# Mutations in a minibinder against a cyclic nucleotide-binding domain

The target, from a cyclic nucleotide-binding domain-containing protein of Alphaproteobacteria: MIPADLAARALALGVHPPFDRLSAAELLLVARYFRRRVHAPGEIVLPAGQVAERLMVVMDGTALVADGPASSVFDAASTLFGLPIRADYRAGPDGAEILSLARPHLFTLARECPDFIVGFLSFEAGSA

The starting binder, 63 residues in two helices: SRIEEFRRLFEETFAEIIREVREGGRELGRDPARTARHVEIFRENQEKLFERFLRNNADYDAQ

The target site combined a hydrophobic surface (Phe81, Leu83, Phe107, Pro114, Ile117, Val118 and Leu121) with the charged residues Arg86, Arg111 and Asp115. The binder's first helix ran from Leu83 past Phe107 to Arg111, and its second returned from Asp115 past Ala125 to Arg86. Below, residues numbered up to 63 are the binder's, and higher numbers are the target's.

All structures and binding outcomes were computational estimates, not measurements. Each trial was made from, and compared with, the best design so far, called the parent.

## Trial 1: E16F/R30E

Glu16, in the first helix, lay against the target's Phe107. Arg30, in the loop, touched Pro114 and hydrogen-bonded to the backbone of Arg111 and Glu112. The variant scored about level with the parent and was not kept. Phe16 still met Phe107, while Glu30 lost the hydrogen bonds. New packing elsewhere, including Leu28 against Pro114, may have compensated.

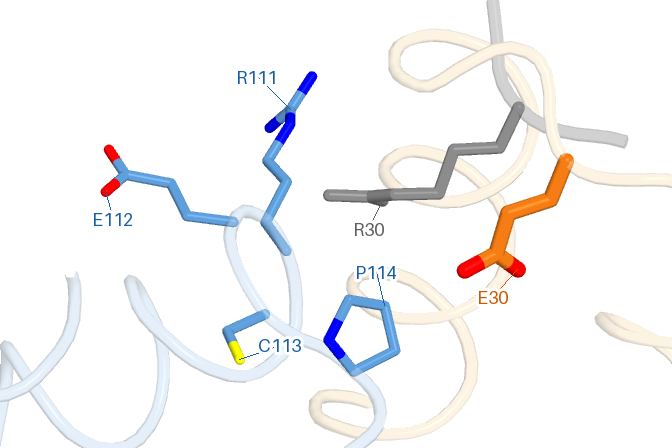
R30E beside Arg111, Glu112, Cys113 and Pro114, with the old side chain gray, the new one orange and target residues blue. Only one of the repeated predictions is pictured each time, with dashes for its possible hydrogen bonds; the text counts only contacts that most of the models share.

## Trial 2: F14I

Phe14, in the first helix, touched the target's Phe81 and Leu121. The ranking hardly moved, and the parent stayed. The smaller isoleucine made no steady target contact, and the contacts did not explain why that cost so little.

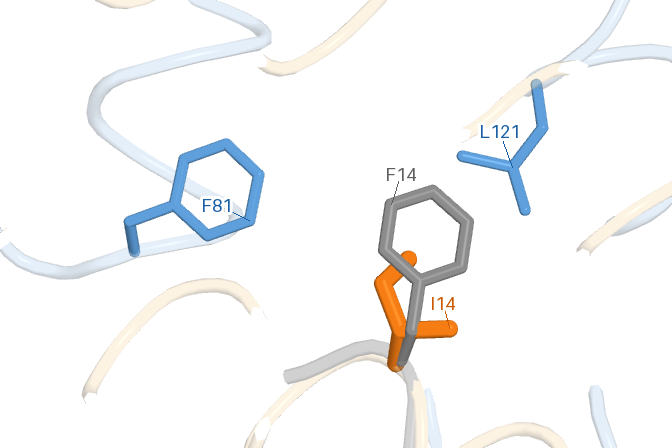
F14I with target Phe81 and Leu121.

## Trial 3: L28R

Leu28, late in the first helix, only grazed the target's Arg111 and Glu112. Arginine ranked about the same and was set aside. It found no lasting partner, suggesting that this position contributed little.

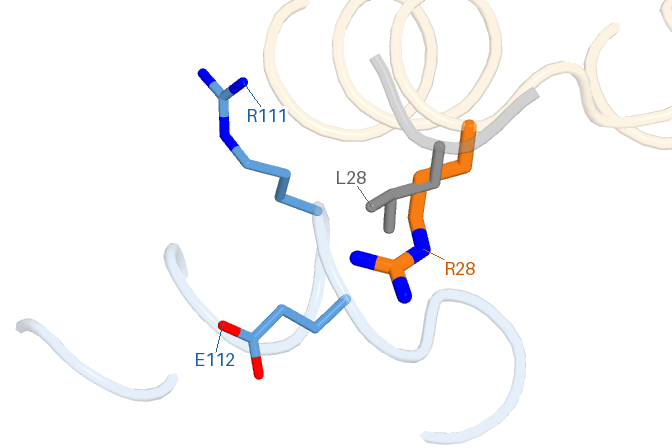
L28R near target Arg111 and Glu112.

## Trial 4: E27D/R52V

Glu27, in the first helix, formed a salt bridge with the target's Arg111. Arg52, in the second, touched Ala125 and Ala128 and hydrogen-bonded to the Ala125 backbone. The pair scored far below the parent and was dropped. No reliable pose emerged. Both side chains became shorter, and valine cannot donate a side-chain hydrogen bond, but either mutation could have been responsible.

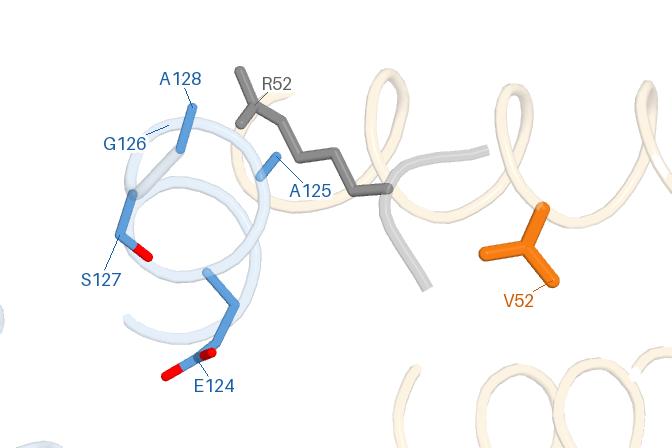
R52V, laid onto the parent's pose, beside target Glu124 through Ala128.

## Trial 5: E16W/E20D

Glu16 rested on the target's Phe107, while Glu20, one turn along, touched Ala110 and formed a salt bridge with Arg111. By the model, this variant was less likely to bind, so the parent remained. Its pose was uncertain, leaving tryptophan's bulk and aspartate's shorter reach as possible causes only.

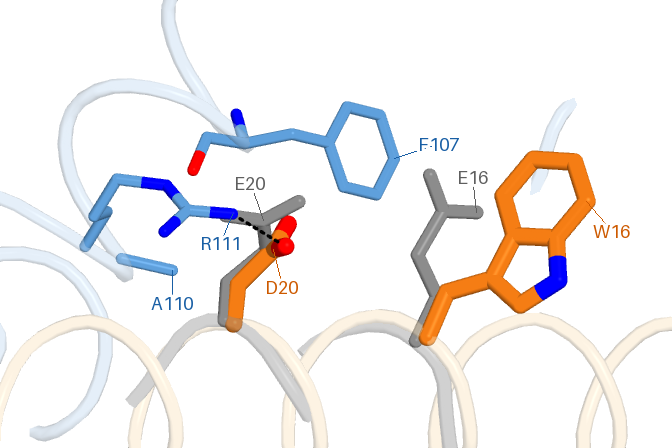
E16W/E20D with target Phe107, Ala110 and Arg111.

## Trial 6: R34Y/F53I

In the second helix, Arg34 formed a salt bridge with the target's Asp115, and Phe53 lay against Leu83. The variant ranked higher and became the parent. Tyr34 traded the salt bridge for packing on Pro114, and Ile53 met Ala77 and Phe81. A compact, branched side chain may have suited that hydrophobic patch, although neither mutation was tested alone.

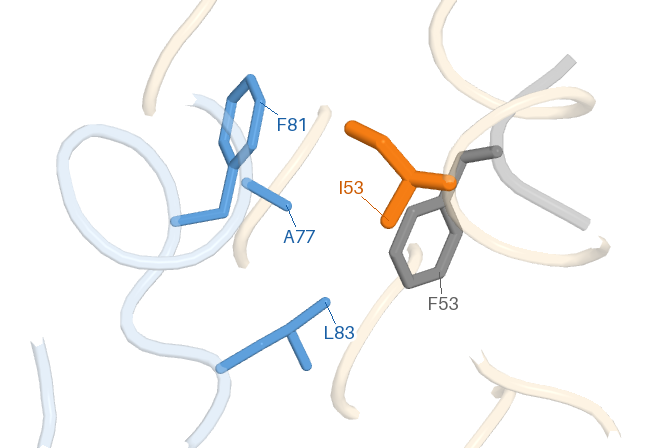
F53I with target Ala77, Phe81 and Leu83.

## Trial 7: F6H/F10M

Early in the first helix, Phe6 touched the target's Phe81 and Leu83, and Phe10 touched Phe81. The result was a near tie, and both phenylalanines stayed. His6 kept Leu83 while Met10 reached both target residues, so the patch probably remained adequately covered.

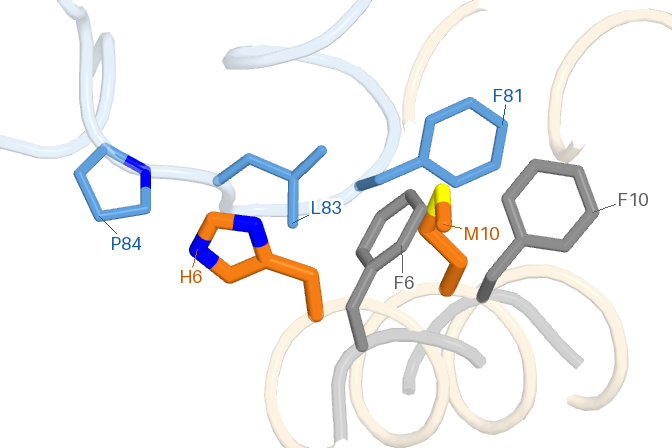
F6H/F10M beside target Phe81, Leu83 and Pro84.

## Trial 8: F14W

In this parent, Phe14 packed only against the target's Leu121. Tryptophan scored above it and was carried forward. Its larger ring system spanned Phe81 and Leu121, plausibly burying enough hydrophobic surface to outweigh contacts lost by Glu23 and His38. Since isoleucine had earlier matched phenylalanine, size seemed to pay only with tryptophan's reach.

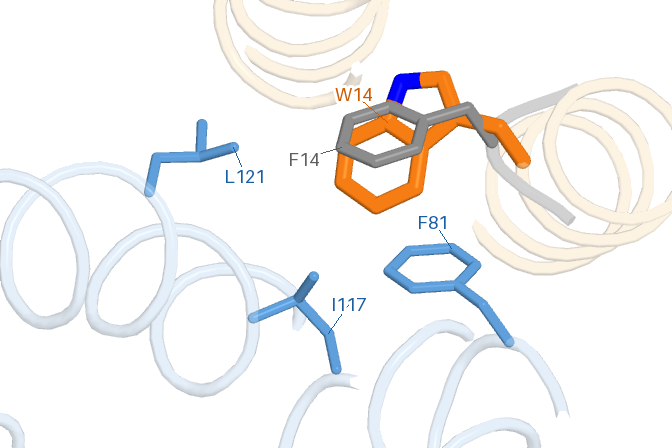
F14W with target Phe81, Ile117 and Leu121.

## Trial 9: L49M/I53F

Leu49 and Ile53, a turn apart in the second helix, both touched the target's Phe81. This pair ranked lower and was discarded. Met49 met Glu124 instead, and Phe53 returned to Leu83. Withdrawing both side chains from Phe81 was a likely cause, consistent with trial 6, though their shares could not be separated.

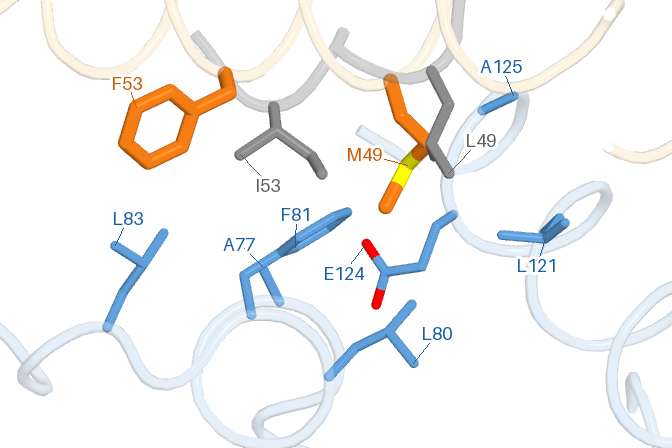
L49M/I53F among target residues including Phe81, Leu83 and Glu124.

## Trial 10: D61F

Asp61, near the end of the second helix, had no stable contact with the target. The mutation made binding more likely, by the model, and passed into the parent. Phe61 settled against Leu83, as did the binder's Asn57. Replacing an idle charge with an aromatic ring probably extended the hydrophobic interface.

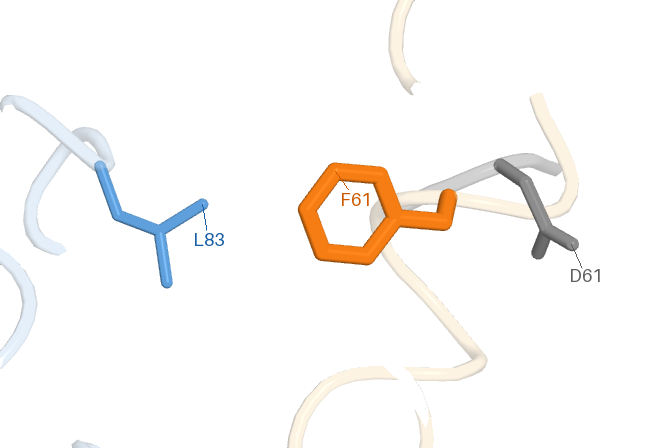
D61F beside target Leu83.

## Trial 11: F10H/H38T

Phe10 lay on the target's Phe81, while His38, in the second helix, touched Pro114 and hydrogen-bonded to Asp115. The variant ranked alongside the parent and was not adopted. His10 retained Phe81, but Thr38 only brushed Pro114 and Val118. A new hydrogen bond from Tyr34 to Asp115 may have replaced the lost one.

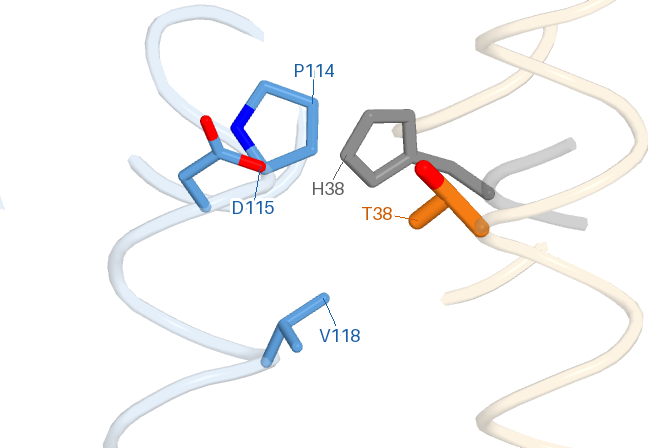
H38T with target Pro114, Asp115 and Val118.

## Trial 12: E20W/E23Q

Glu20 packed against the target's Phe107, Ala110 and Arg111, pairing with the arginine's charge, while Glu23 barely reached Arg111. Predicted binding was essentially unchanged, and the parent stood. Trp20 preserved the packing without the salt bridge, and Gln23 had no steady contact. Charge at position 20 therefore appeared dispensable.

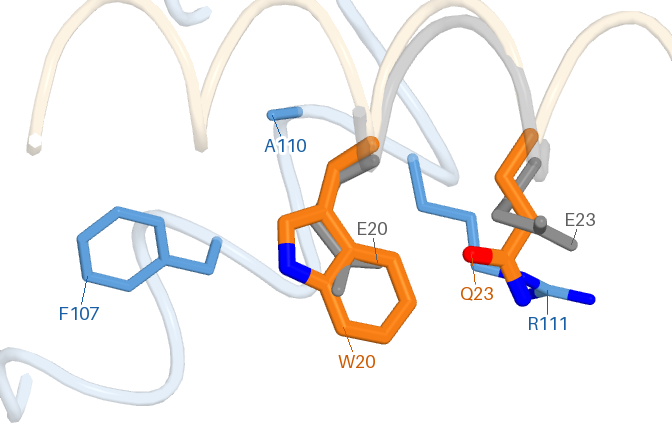
E20W/E23Q near target Phe107, Ala110 and Arg111.

## Trial 13: L9K/G24A

In the first helix, Leu9 skimmed the target's Phe81, and Gly24 skimmed Arg111. Scoring about the same as the parent, the pair was left behind. Lys9 stayed peripheral and Ala24 packed against Arg111. Gains and losses elsewhere may have cancelled out.

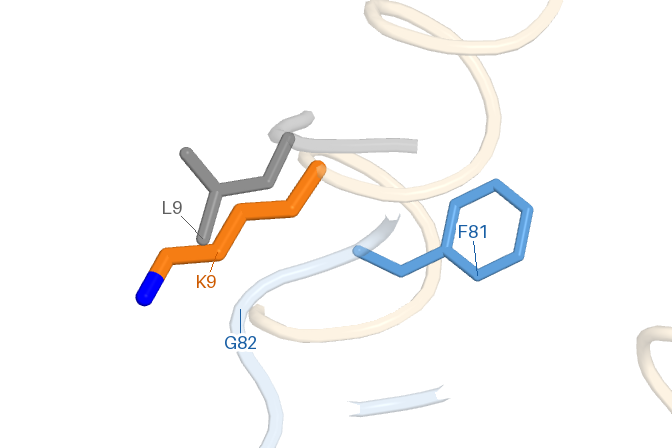
L9K beside target Phe81 and Gly82.

## Trial 14: F10W/E27D

Phe10 touched the target's Phe81, and Glu27 paired with Arg111. Neither design clearly outranked the other, so the parent was retained. Trp10 still met Phe81, and Asp27 kept the salt bridge. That tolerance pointed to R52V as the likelier problem in trial 4, although the surrounding sequence differed.

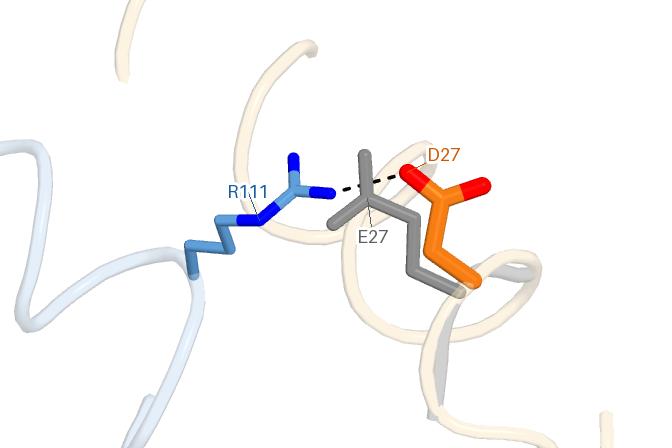
E27D with target Arg111.

## Trial 15: I17W

Ile17, midway along the first helix, sat against the target's Phe107 and Ile117. Tryptophan scored below the parent and was rejected. It additionally reached Leu80, Leu106 and Ala110, but the binder's Glu20, Tyr34 and Tyr60 lost packing on Phe107, Pro114 and Pro84, respectively. A bulky ring in an already filled space may have displaced other parts of the interface.

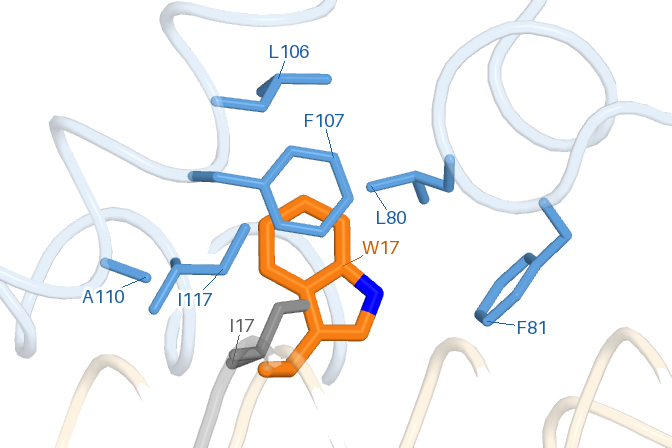
I17W among target residues including Leu80, Phe107 and Ile117.

## Trial 16: T13A

Thr13, in the first helix, contacted the target's Phe81 and Phe107. Alanine made little difference to the ranking, and threonine stayed. Ala13 kept only Phe81, a loss perhaps offset by new polar contacts from Arg52 to Glu124 and the Phe120 backbone.

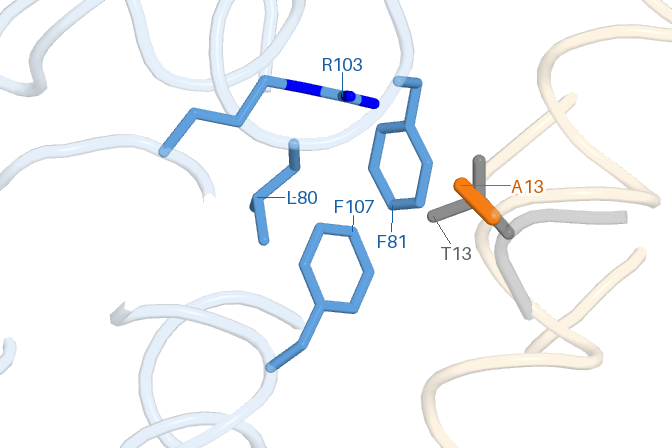
T13A with target Leu80, Phe81, Arg103 and Phe107.

## Trial 17: Y34R/F42L

In the second helix, Tyr34 rested on the target's Pro114, and Phe42 on Ile117, Val118 and Leu121. This combination ranked higher and replaced the parent. Arg34 restored the Asp115 salt bridge, and Leu42 kept Val118 and Leu121. Nearby, Ile17 gained Leu121, His38 gained Val118, and Asn45 hydrogen-bonded to Ser122. The smaller leucine may have let the helices settle closer. Position 34 had now changed in both directions within favorable pairs, so its own effect remained unresolved.

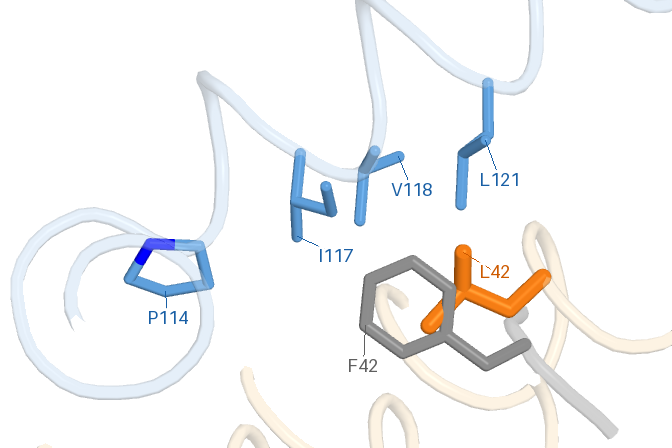
F42L with target Pro114, Ile117, Val118 and Leu121.

## Trial 18: E20D/E23R

Glu20 and Glu23 both formed salt bridges with the target's Arg111, and Glu20 also touched Ala110. The variant scored on a par with the parent and was not kept. Asp20 preserved its contacts, whereas Arg23 scarcely met Arg111. The remaining acids probably sufficed, which also cast suspicion on E16W in trial 5.

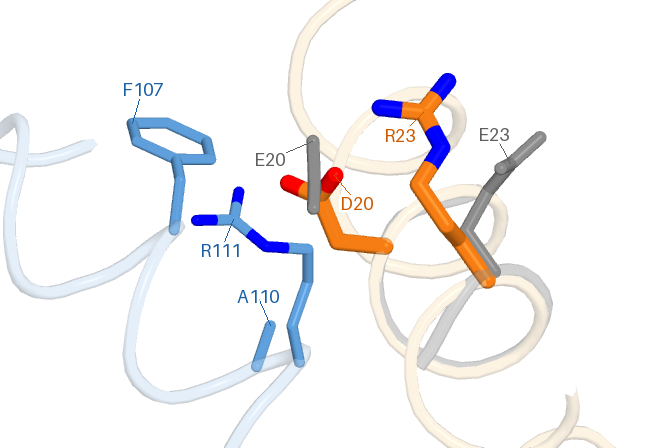
E20D/E23R beside target Phe107, Ala110 and Arg111.

## Trial 19: E20V/K48I

Glu20 touched the target's Ala110 and paired with Arg111, while Lys48, in the second helix, hydrogen-bonded to Ser127. By the model, binding was about equally likely, and the parent stayed. Val20 packed against Ala110 and Arg111, and Ile48 against Ala125. Nonpolar packing may have balanced the lost polar contacts.

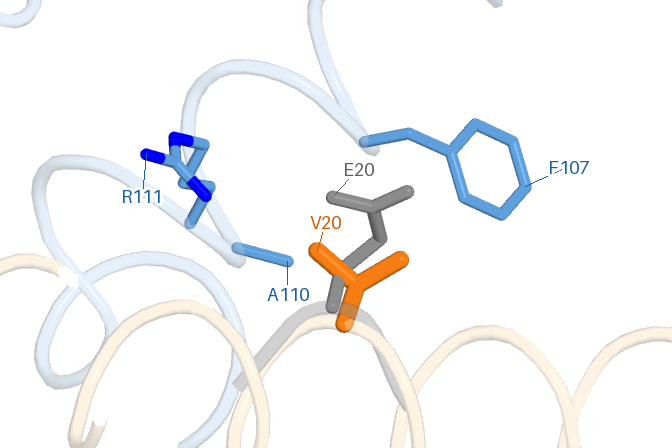
E20V with target Phe107, Ala110 and Arg111.

## The final design: F14W/F42L/F53I/D61F

The best design, from trial 17, ranked far higher than the start and had a confidently predicted interface.

Its sequence: SRIEEFRRLFEETWAEIIREVREGGRELGRDPARTARHVEILRENQEKLFERILRNNADYFAQ

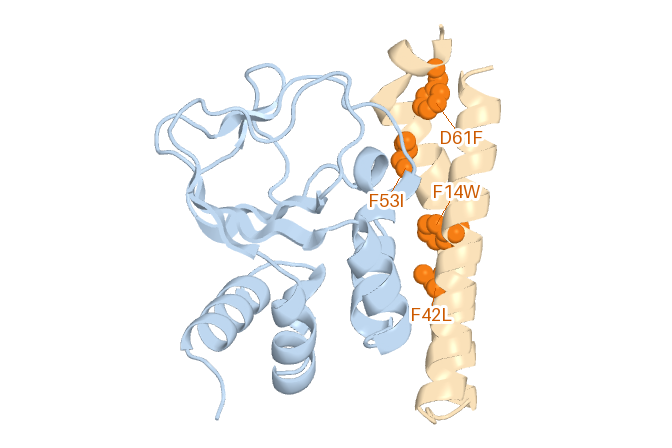
The final complex, with the target pale blue, the binder pale orange and side chains that differ from the start as orange spheres.

## What this target wants from a binder

The predictions favored hydrophobic coverage of the target's Phe81, Leu83 and Leu121. The clearest evidence came from the binder's Trp14 and Phe61, each introduced alone. Aliphatic side chains at 42, against Val118 and Leu121, and at 49 and 53, against Phe81, were supported only by paired mutations. Position 17 preferred isoleucine to tryptophan, whereas position 10 accepted several side chains that still reached Phe81.

Around this core, the top-ranked design placed acids near the target's Arg111, Arg34 and His38 near Asp115, and Arg52 against the Glu124 backbone. Individual salt bridges were often replaceable, and position 20 tolerated varied side chains that preserved its packing. The predictions argued against tryptophan at 17 and, more tentatively, against tryptophan at 16, valine at 52 and mutations that drew positions 49 and 53 away from Phe81.